# Fitting a β-sheet minibinder to a bacterial response regulator domain

The chemical problem at this site was a mixed surface: nonpolar helical side chains lying among acidic and basic ones. A binder had to cover the greasy parts while finding water or partners for the nearby charges. The target was a bacterial response regulatory domain-containing protein, and the binder was a 74-residue miniprotein. All structures and binding effects here were computed rather than measured, and may be mistaken.

Target sequence: MQGLLIAEQDMDSRKQIAELLIEEGYNVTVTNSAADAVEGILKKAVQVVILGSEFDDLAAGDLVPLLKQCNRNLTIILVSADDSLPVIRRLRKQGIFYHALKPVNPEDRTELCQAVKCAFANLAKAQGWTERNVAQ

Starting binder: EIIIIDSEDVPFKIPDPLKKAKRLIIIMHRSRETGKIIYLVILETESGKKEDVILQGKNATLEQALEEVIKKLQ

Backbone model:
Amino acid sequence: MQGLLIAEQDMDSRKQIAELLIEEGYNVTVTNSAADAVEGILKKAVQVVILGSEFDDLAAGDLVPLLKQCNRNLTIILVSADDSLPVIRRLRKQGIFYHALKPVNPEDRTELCQAVKCAFANLAKAQGWTERNVAQ
Amino acid sequence: EIIIIDSEDVPFKIPDPLKKAKRLIIIMHRSRETGKIIYLVILETESGKKEDVILQGKNATLEQALEEVIKKLQ
């Protein structure tokens, strides 16, 4: 099962996201340590990160480039309270996979689940293609 | 083992307390917009002890981050 990490500083939001994705059947890891996140990314245990506006006292605008330096193919889904943050435009240029609102209402919960489903479907497609084409 | 990701600045010498580390990971990012620098240093000793440091600021240096992680070994 491919790894999903929740990197969100706010405990209520973290719980909401984790419970939603566990109910959807994902293998969810939660940490409050950027070091743990980096280690998981480098050893390929984490392929999708759900990133809040802040994590481990770092803003998402600092974290996205730092995490992508560890794996440029890392899939990052940004979750925030609203879509008016100036940093979101910069993060989209830096190549985040998707930006979603915190999953408070049913529509936002569905949107986040769909984004995660698409992220893993995209990874499975790429992994299957690579495995078929590698002569080992 | 030493892994350096986007260290841009200066040739550096690994401090003696860290030369025997099982693994030392150094990650640096500089914001183009603000000039803020972030160092994340992750240390695993030969005995399996793990420590980490996040140092950030416009004047953050690798030497400072390495000294901070060394202090955690003491």

The binder initially presented a β-sheet to the target. Its I5, I25, I27, L40 and I42 covered a patch that included target A34, A35, V38, L42 and L66, while its I38 and I54 met target L58. Binder E33, K36 and K50 formed salt bridges with target R90, D62 and E39, respectively. Each step applied several substitutions to the running best, so explanations of individual effects are inferences.

## The sheet face and its borders

Step 1 combined I5F, L40A and I54F, which were predicted to diminish binding. Binder L40, on strand 3, had rested against target A34 and V38, whereas alanine only grazed target L66. F54 spread across target A34, A35, L58 and L66, and F5 lost target Q69. The added aromatic contact may not have compensated for hollowing out the sheet face. The starting design was kept.

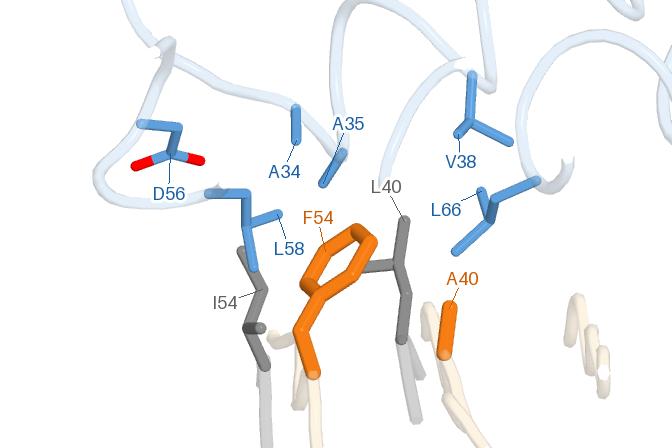
I54F and L40A are shown near target A34, A35, V38, L58 and L66, with old side chains gray, new ones orange and target residues blue. Throughout, dashed lines are the polar contacts of just the one model drawn; the discussion ignores those that don't recur across predictions.

Step 2 introduced P17K, H29M and K50R, and computed binding went up. On strand 2, histidine had touched only target P65, but the flexible, nonpolar methionine also reached target D62 and L66. On strand 4, arginine's broad charged group bridged target D36 as well as E39. K17, in the binder's helix, made no lasting contact. Binder S31 gained a hydrogen bond to target D62, while binder K36 lost its salt bridge there. Better packing and charge pairing may both have helped, and this design became the running best.

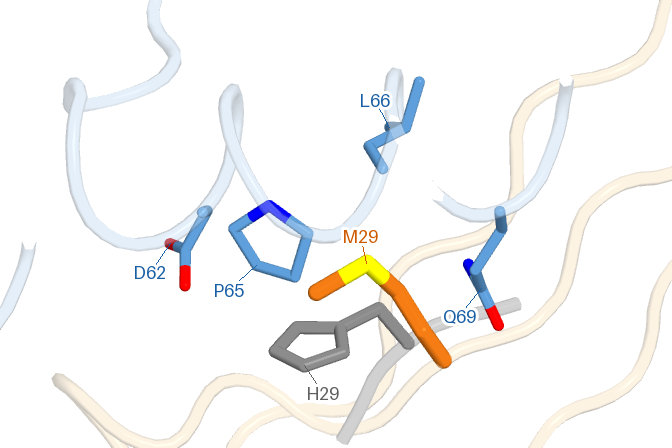
H29M is shown with target D62, P65, L66 and Q69.

Step 3 tried I25Y, I27V and I38K, for a large predicted loss. The original isoleucines had covered target L42, V38, L66 and L58. The variant could not be placed reliably, so its contacts were unknown, though putting lysine's charge against a leucine was a plausible cost.

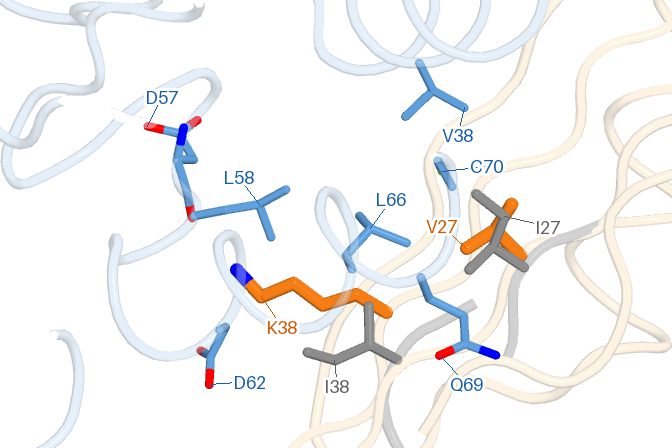
I38K and I27V are shown near target V38, L58, D62 and L66.

In step 4, E1G, D6N and E46Q were predicted to be beneficial. None of the original residues had held a steady contact, and afterward only N6 brushed target Q69, so contacts did not explain the gain. Each substitution removed a negative charge, which might have suited the acidic site. All were carried into the new running best.

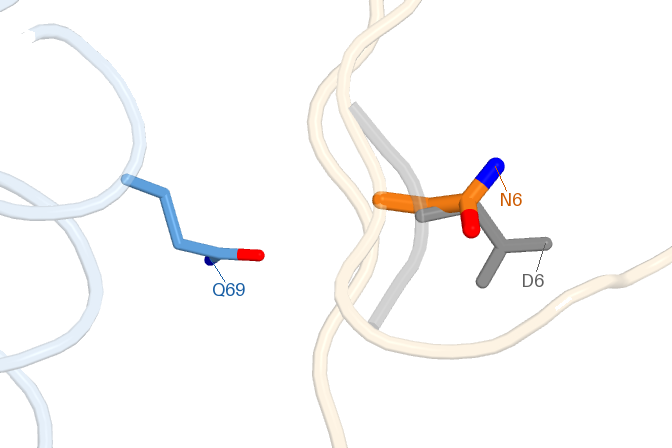
D6N is shown beside target Q69.

## The charged rim

Step 5 made S7G, E33I and Q56K, and the predicted effect was negative. Binder E33, in a loop, had paired with target R90 and lain against target G61 and D62. Isoleucine kept only the G61 contact. G7 lost a faint touch on target Q69, while K56 preserved a hydrogen bond to the backbone of target D57. The missing salt bridge was a likely contributor.

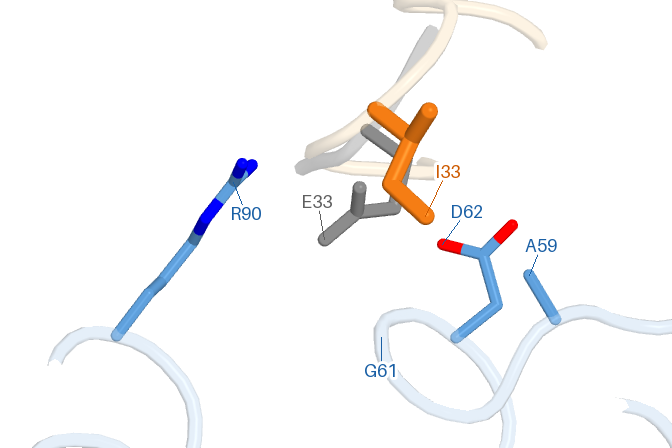
E33I is shown with target A59, G61, D62 and R90.

With N6H, R23Y and S31R in step 6, computed binding fell sharply. Binder R31 replaced serine's hydrogen bond to target D62 with a salt bridge and also bonded to the backbone of target G61, but binder E33 lost its packing against both. Y23 reduced a salt bridge with target E39 to a hydrogen bond, and H6 remained marginal. A new charge pair thus did not guarantee a predicted gain.

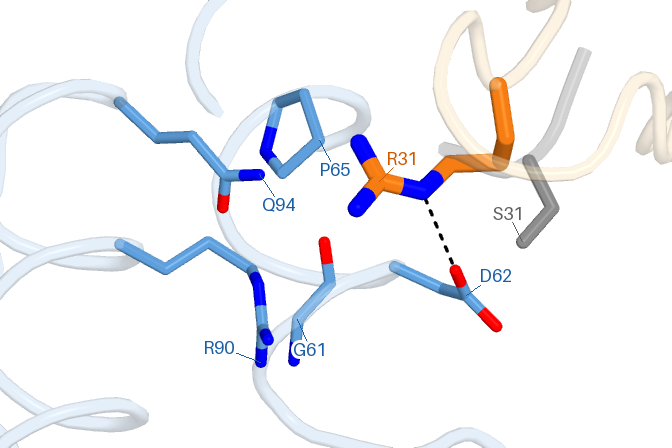
S31R is shown among target G61, D62, P65 and R90.

Step 7 brought N6T, E33D and R50W, which were predicted to be strongly deleterious. The shorter D33 still paired with target R90 but sat near the like charge of target D62. Tryptophan leaned on target E39 without replacing arginine's salt bridges to D36 and E39 on the target, and T6 changed little. Either electrostatic change could have contributed.

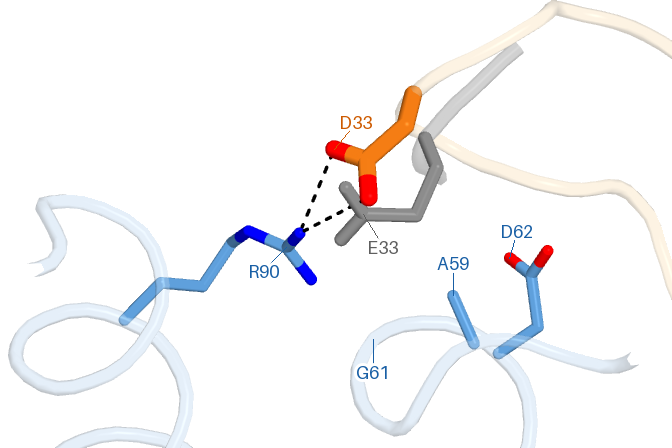
E33D is shown with target G61, D62 and R90.

## The hydrophobic center

Step 8 tested I5M, L40Y and R50T, and the predicted effect was strongly negative. No dependable binding arrangement emerged. Binder I5 had met target Q69 and C70, and binder L40 now occupied a spot between target A34, A35 and L66. Tyrosine may have been too bulky there, while threonine could not supply arginine's charge.

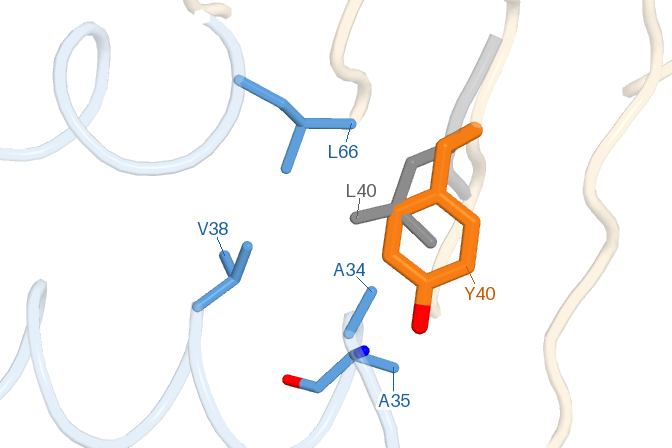
L40Y is shown near target A34, A35, V38 and L66, with the variant laid onto the earlier design's pose.

In step 9, I27K, L40H and I54V were predicted to diminish binding greatly. The model again gave no trustworthy complex. Lysine and histidine replaced nonpolar residues facing target V38, A34, A35 and L66, where burial would probably strip their water without offering polar partners. Valine also shortened the side chain that had reached target L58.

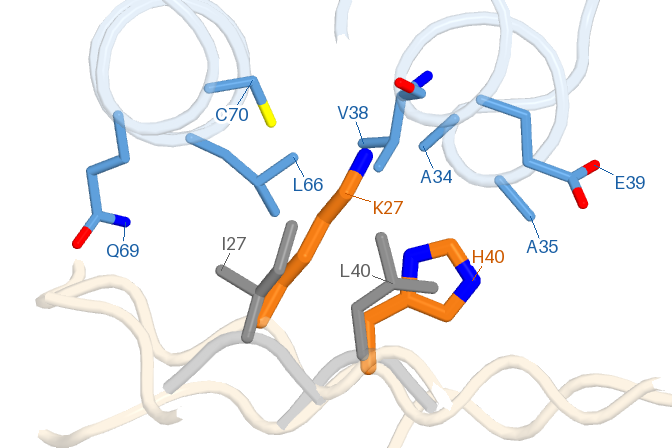
L40H and I27K are shown near target A34, A35, V38 and L66, with the variant laid onto the earlier design's pose.

Step 10 combined M28R, I38P and D52N, giving a large predicted loss. The binder shifted on the target. N52 left target A35 and hydrogen-bonded to target D56, but P38 lost isoleucine's contacts with target L58 and D62, and binder I5 and I25 lost their packing. R28 stayed peripheral. Proline lacks a backbone NH and may also have disturbed strand 3.

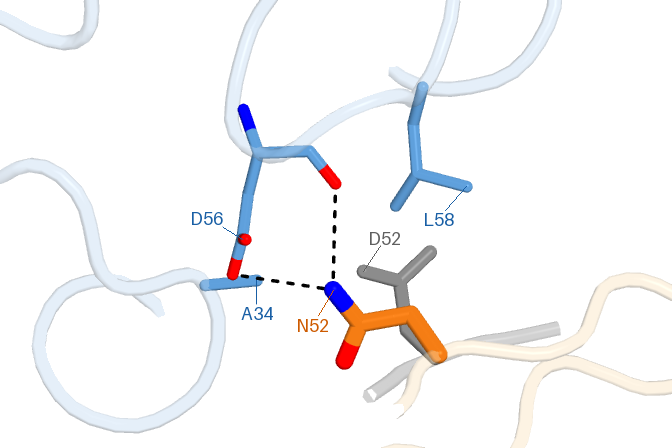
D52N is shown with target A34, D56 and L58, with the old binder laid onto the new pose.

Step 11 used R23T, I27L and I42M, and computed binding dropped steeply. L27 added target L66 to the existing V38 contact, and M42 kept target A35 and E39. T23, however, no longer reached the target. Losing arginine's salt bridge to target E39 was a possible cause, as was the altered side-chain shape at binder position 27.

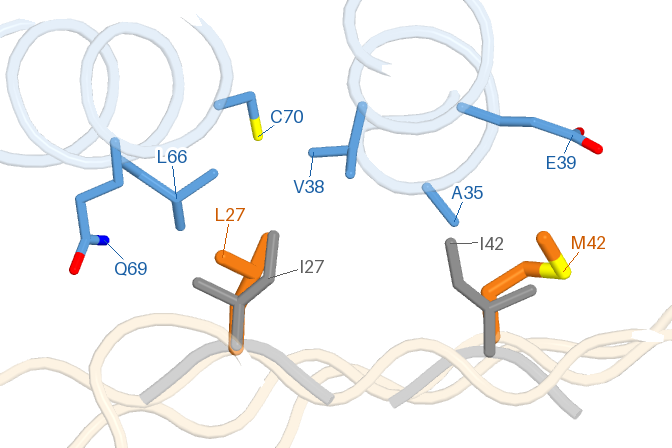
I27L and I42M are shown with target A35, V38, E39 and L66.

Step 12's R23M, I27F and E33Q were predicted to be highly deleterious. F27 extended from target V38 to L66 and C70, but M23 and Q33 made only glancing contacts, forfeiting the salt bridges to target E39 and R90. Binder R50 also lost target D36 and approached the like charge of target K43. Wider nonpolar contact apparently did not offset the disrupted rim.

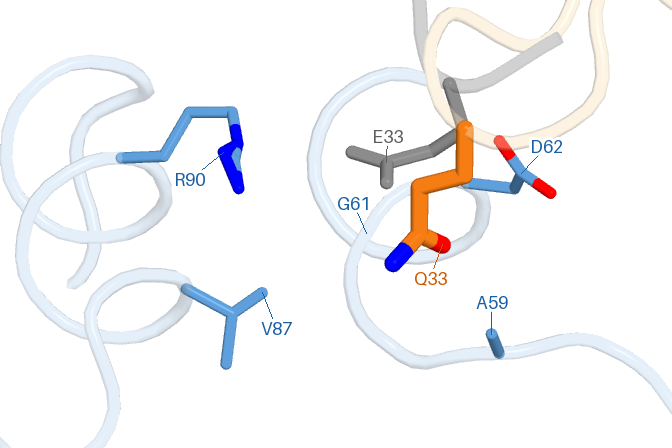
E33Q is shown with target A59, G61, D62, V87 and R90.

## Around target D62 and P65

Step 13 introduced M29I, E33D and I42M, and was predicted to be about neutral. I29 preserved methionine's contacts with target D62, P65 and L66, D33 kept the bridge to target R90, and M42 added target V38. Binder R50 lost target D36, suggesting that this pairing was dispensable. Barring compensation, E33D and I42M seemed tolerable, which shifted suspicion to the substitutions accompanying them in steps 7 and 11. The running best was unchanged.

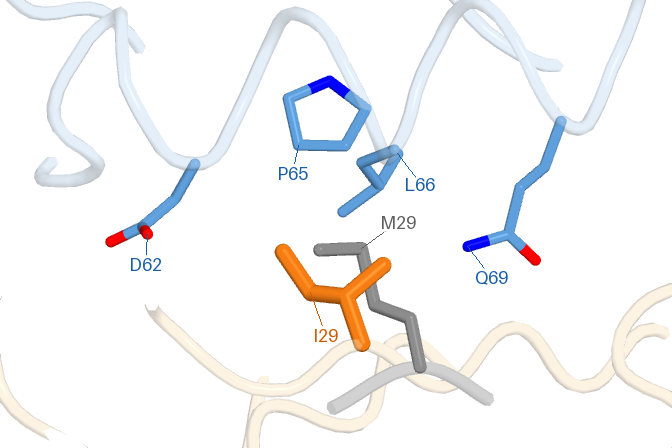
M29I is shown with target D62, P65, L66 and Q69.

For step 14, with S7A, M29F and R50T, the predicted effect was markedly negative. F29 lost target L66, T50 lost the salt bridges, and A7 no longer brushed target Q69. Binder S31 also lost its hydrogen bond to target D62. The rigid ring may have fitted poorly, although the missing arginine offered another explanation.

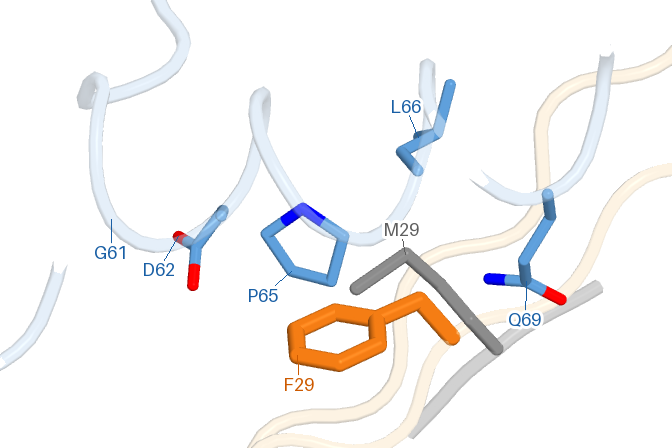
M29F is shown with target G61, D62, P65 and L66.

Step 15 made M29H, R32P and Q46E, and computed binding went down. H29 retained target P65 and L66 but not D62, P32 lost light contacts with target D62 and Q94, and E46 restored a negative charge away from the interface. As with phenylalanine at 29, binder K36 paired with target D62 while binder S31 and E33 let go of it. This hinted that an aliphatic side chain suited the position better than a ring.

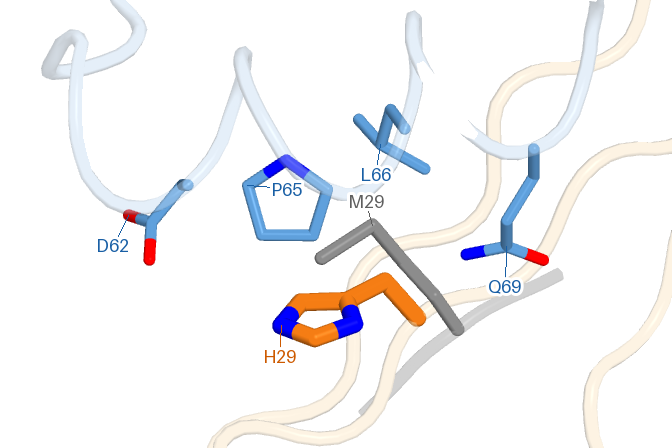
M29H is shown with target D62, P65, L66 and Q69.

Step 16 tried M28K, R32Q and I38S, which were predicted to diminish binding severely. The variant's placement was too uncertain to interpret. Binder M28 and R32 had only skimmed the target, so trading I38's cover of target L58 and D62 for a small polar serine was the likeliest cost.

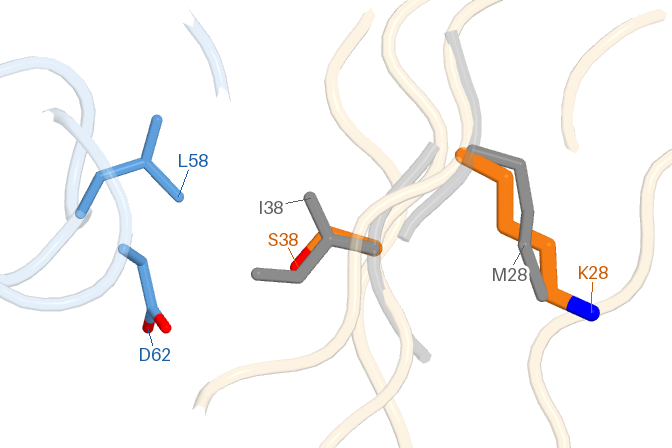
I38S and M28K are shown with target L58 and D62, with the variant laid onto the earlier design's pose.

In step 17, M29K, E33Y and I54V produced a large predicted loss. No reliable complex was obtained. Lysine put a charge where methionine had covered target P65 and L66, tyrosine removed the acidic partner of target R90, and valine offered less reach toward target L58. Any of these could have mattered.

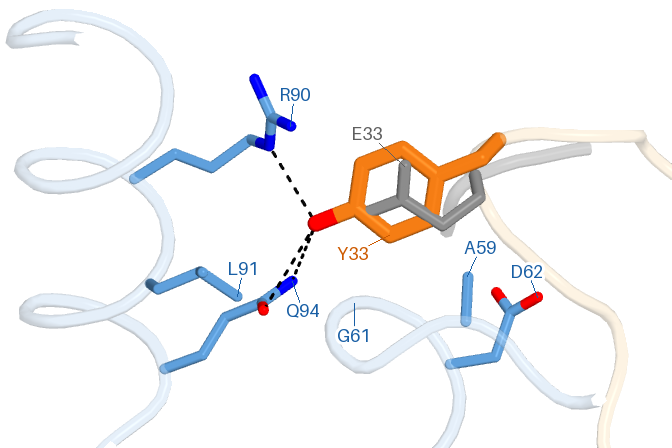
E33Y is shown near target G61, D62, R90 and Q94.

## Target E39 and its neighbors

Step 18 combined R23K, I25L and R50N, and computed binding went far down. K23 preserved the salt bridge to target E39, but N50 made no lasting contact. L25 only skirted target V38 and L42, where isoleucine had sat firmly against the latter. The basic residue at 23 was evidently not enough to offset the other changes.

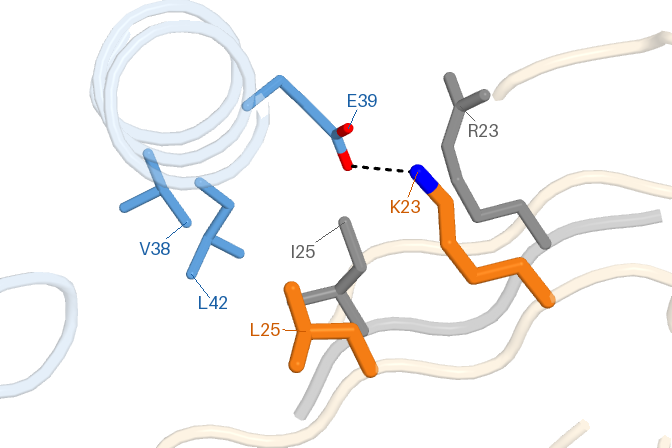
I25L and R23K are shown with target V38, E39 and L42.

Step 19 applied N6P, R23H and L40H, predicted to be severely deleterious. The model found no convincing placement. Proline could have distorted strand 1, the mostly uncharged H23 was a poor partner for target E39, and H40 again brought polarity to the nonpolar center.

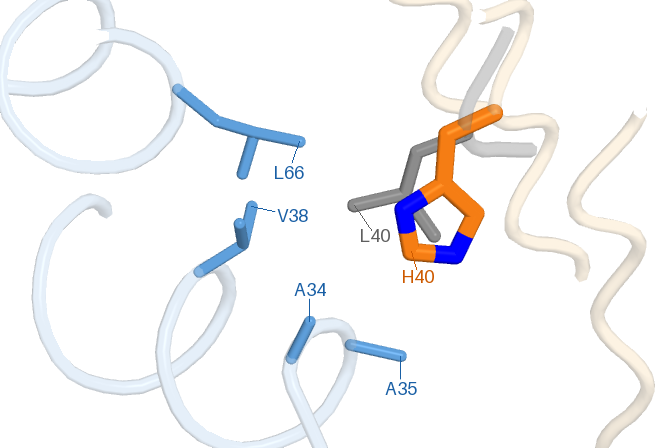
L40H is shown near target A34, A35, V38 and L66, with the variant laid onto the earlier design's pose.

## What the target wanted from a binder

The best design overall came from step 4 and carried E1G, D6N, P17K, H29M, E46Q and K50R. Its modelled interface was confident, and its predicted binding was far better than that of the starting design.

Final binder: GIIIINSEDVPFKIPDKLKKAKRLIIIMMRSRETGKIIYLVILETQSGKREDVILQGKNATLEQALEEVIKKLQ

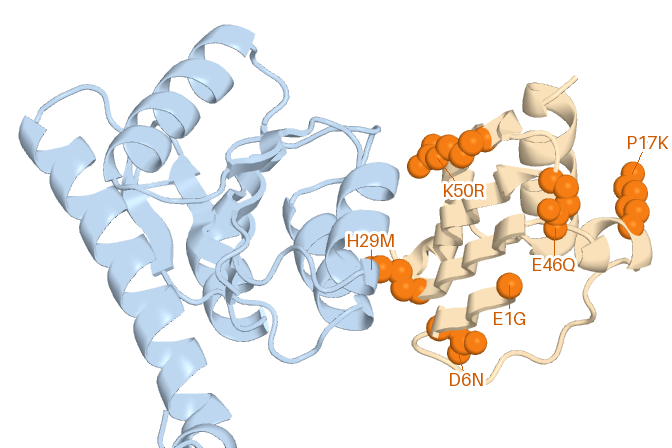
The final complex is shown with the target pale blue, the binder pale orange and side chains that differ from the start as orange spheres.

Although no substitution was tested alone, the predictions favored an aliphatic sheet face. Binder I5, I25, I27 and L40 covered the target from A34 and A35 across V38 and L42 to L66 and C70, while binder I38 and I54 covered target L58. Methionine or isoleucine served at binder position 29, over target P65 and L66, and at binder position 42, over target A35.

At the rim, the predictions favored arginines at binder positions 23 and 50 facing target E39, an acid at 33 facing target R90, and a small serine at 31 bonding to target D62. Fewer acidic residues elsewhere on the binder may also have helped. They argued against polar, undersized or aromatic replacements in the hydrophobic center, prolines in the strands, and giving up the charge pairs with target E39 and R90 for extra packing.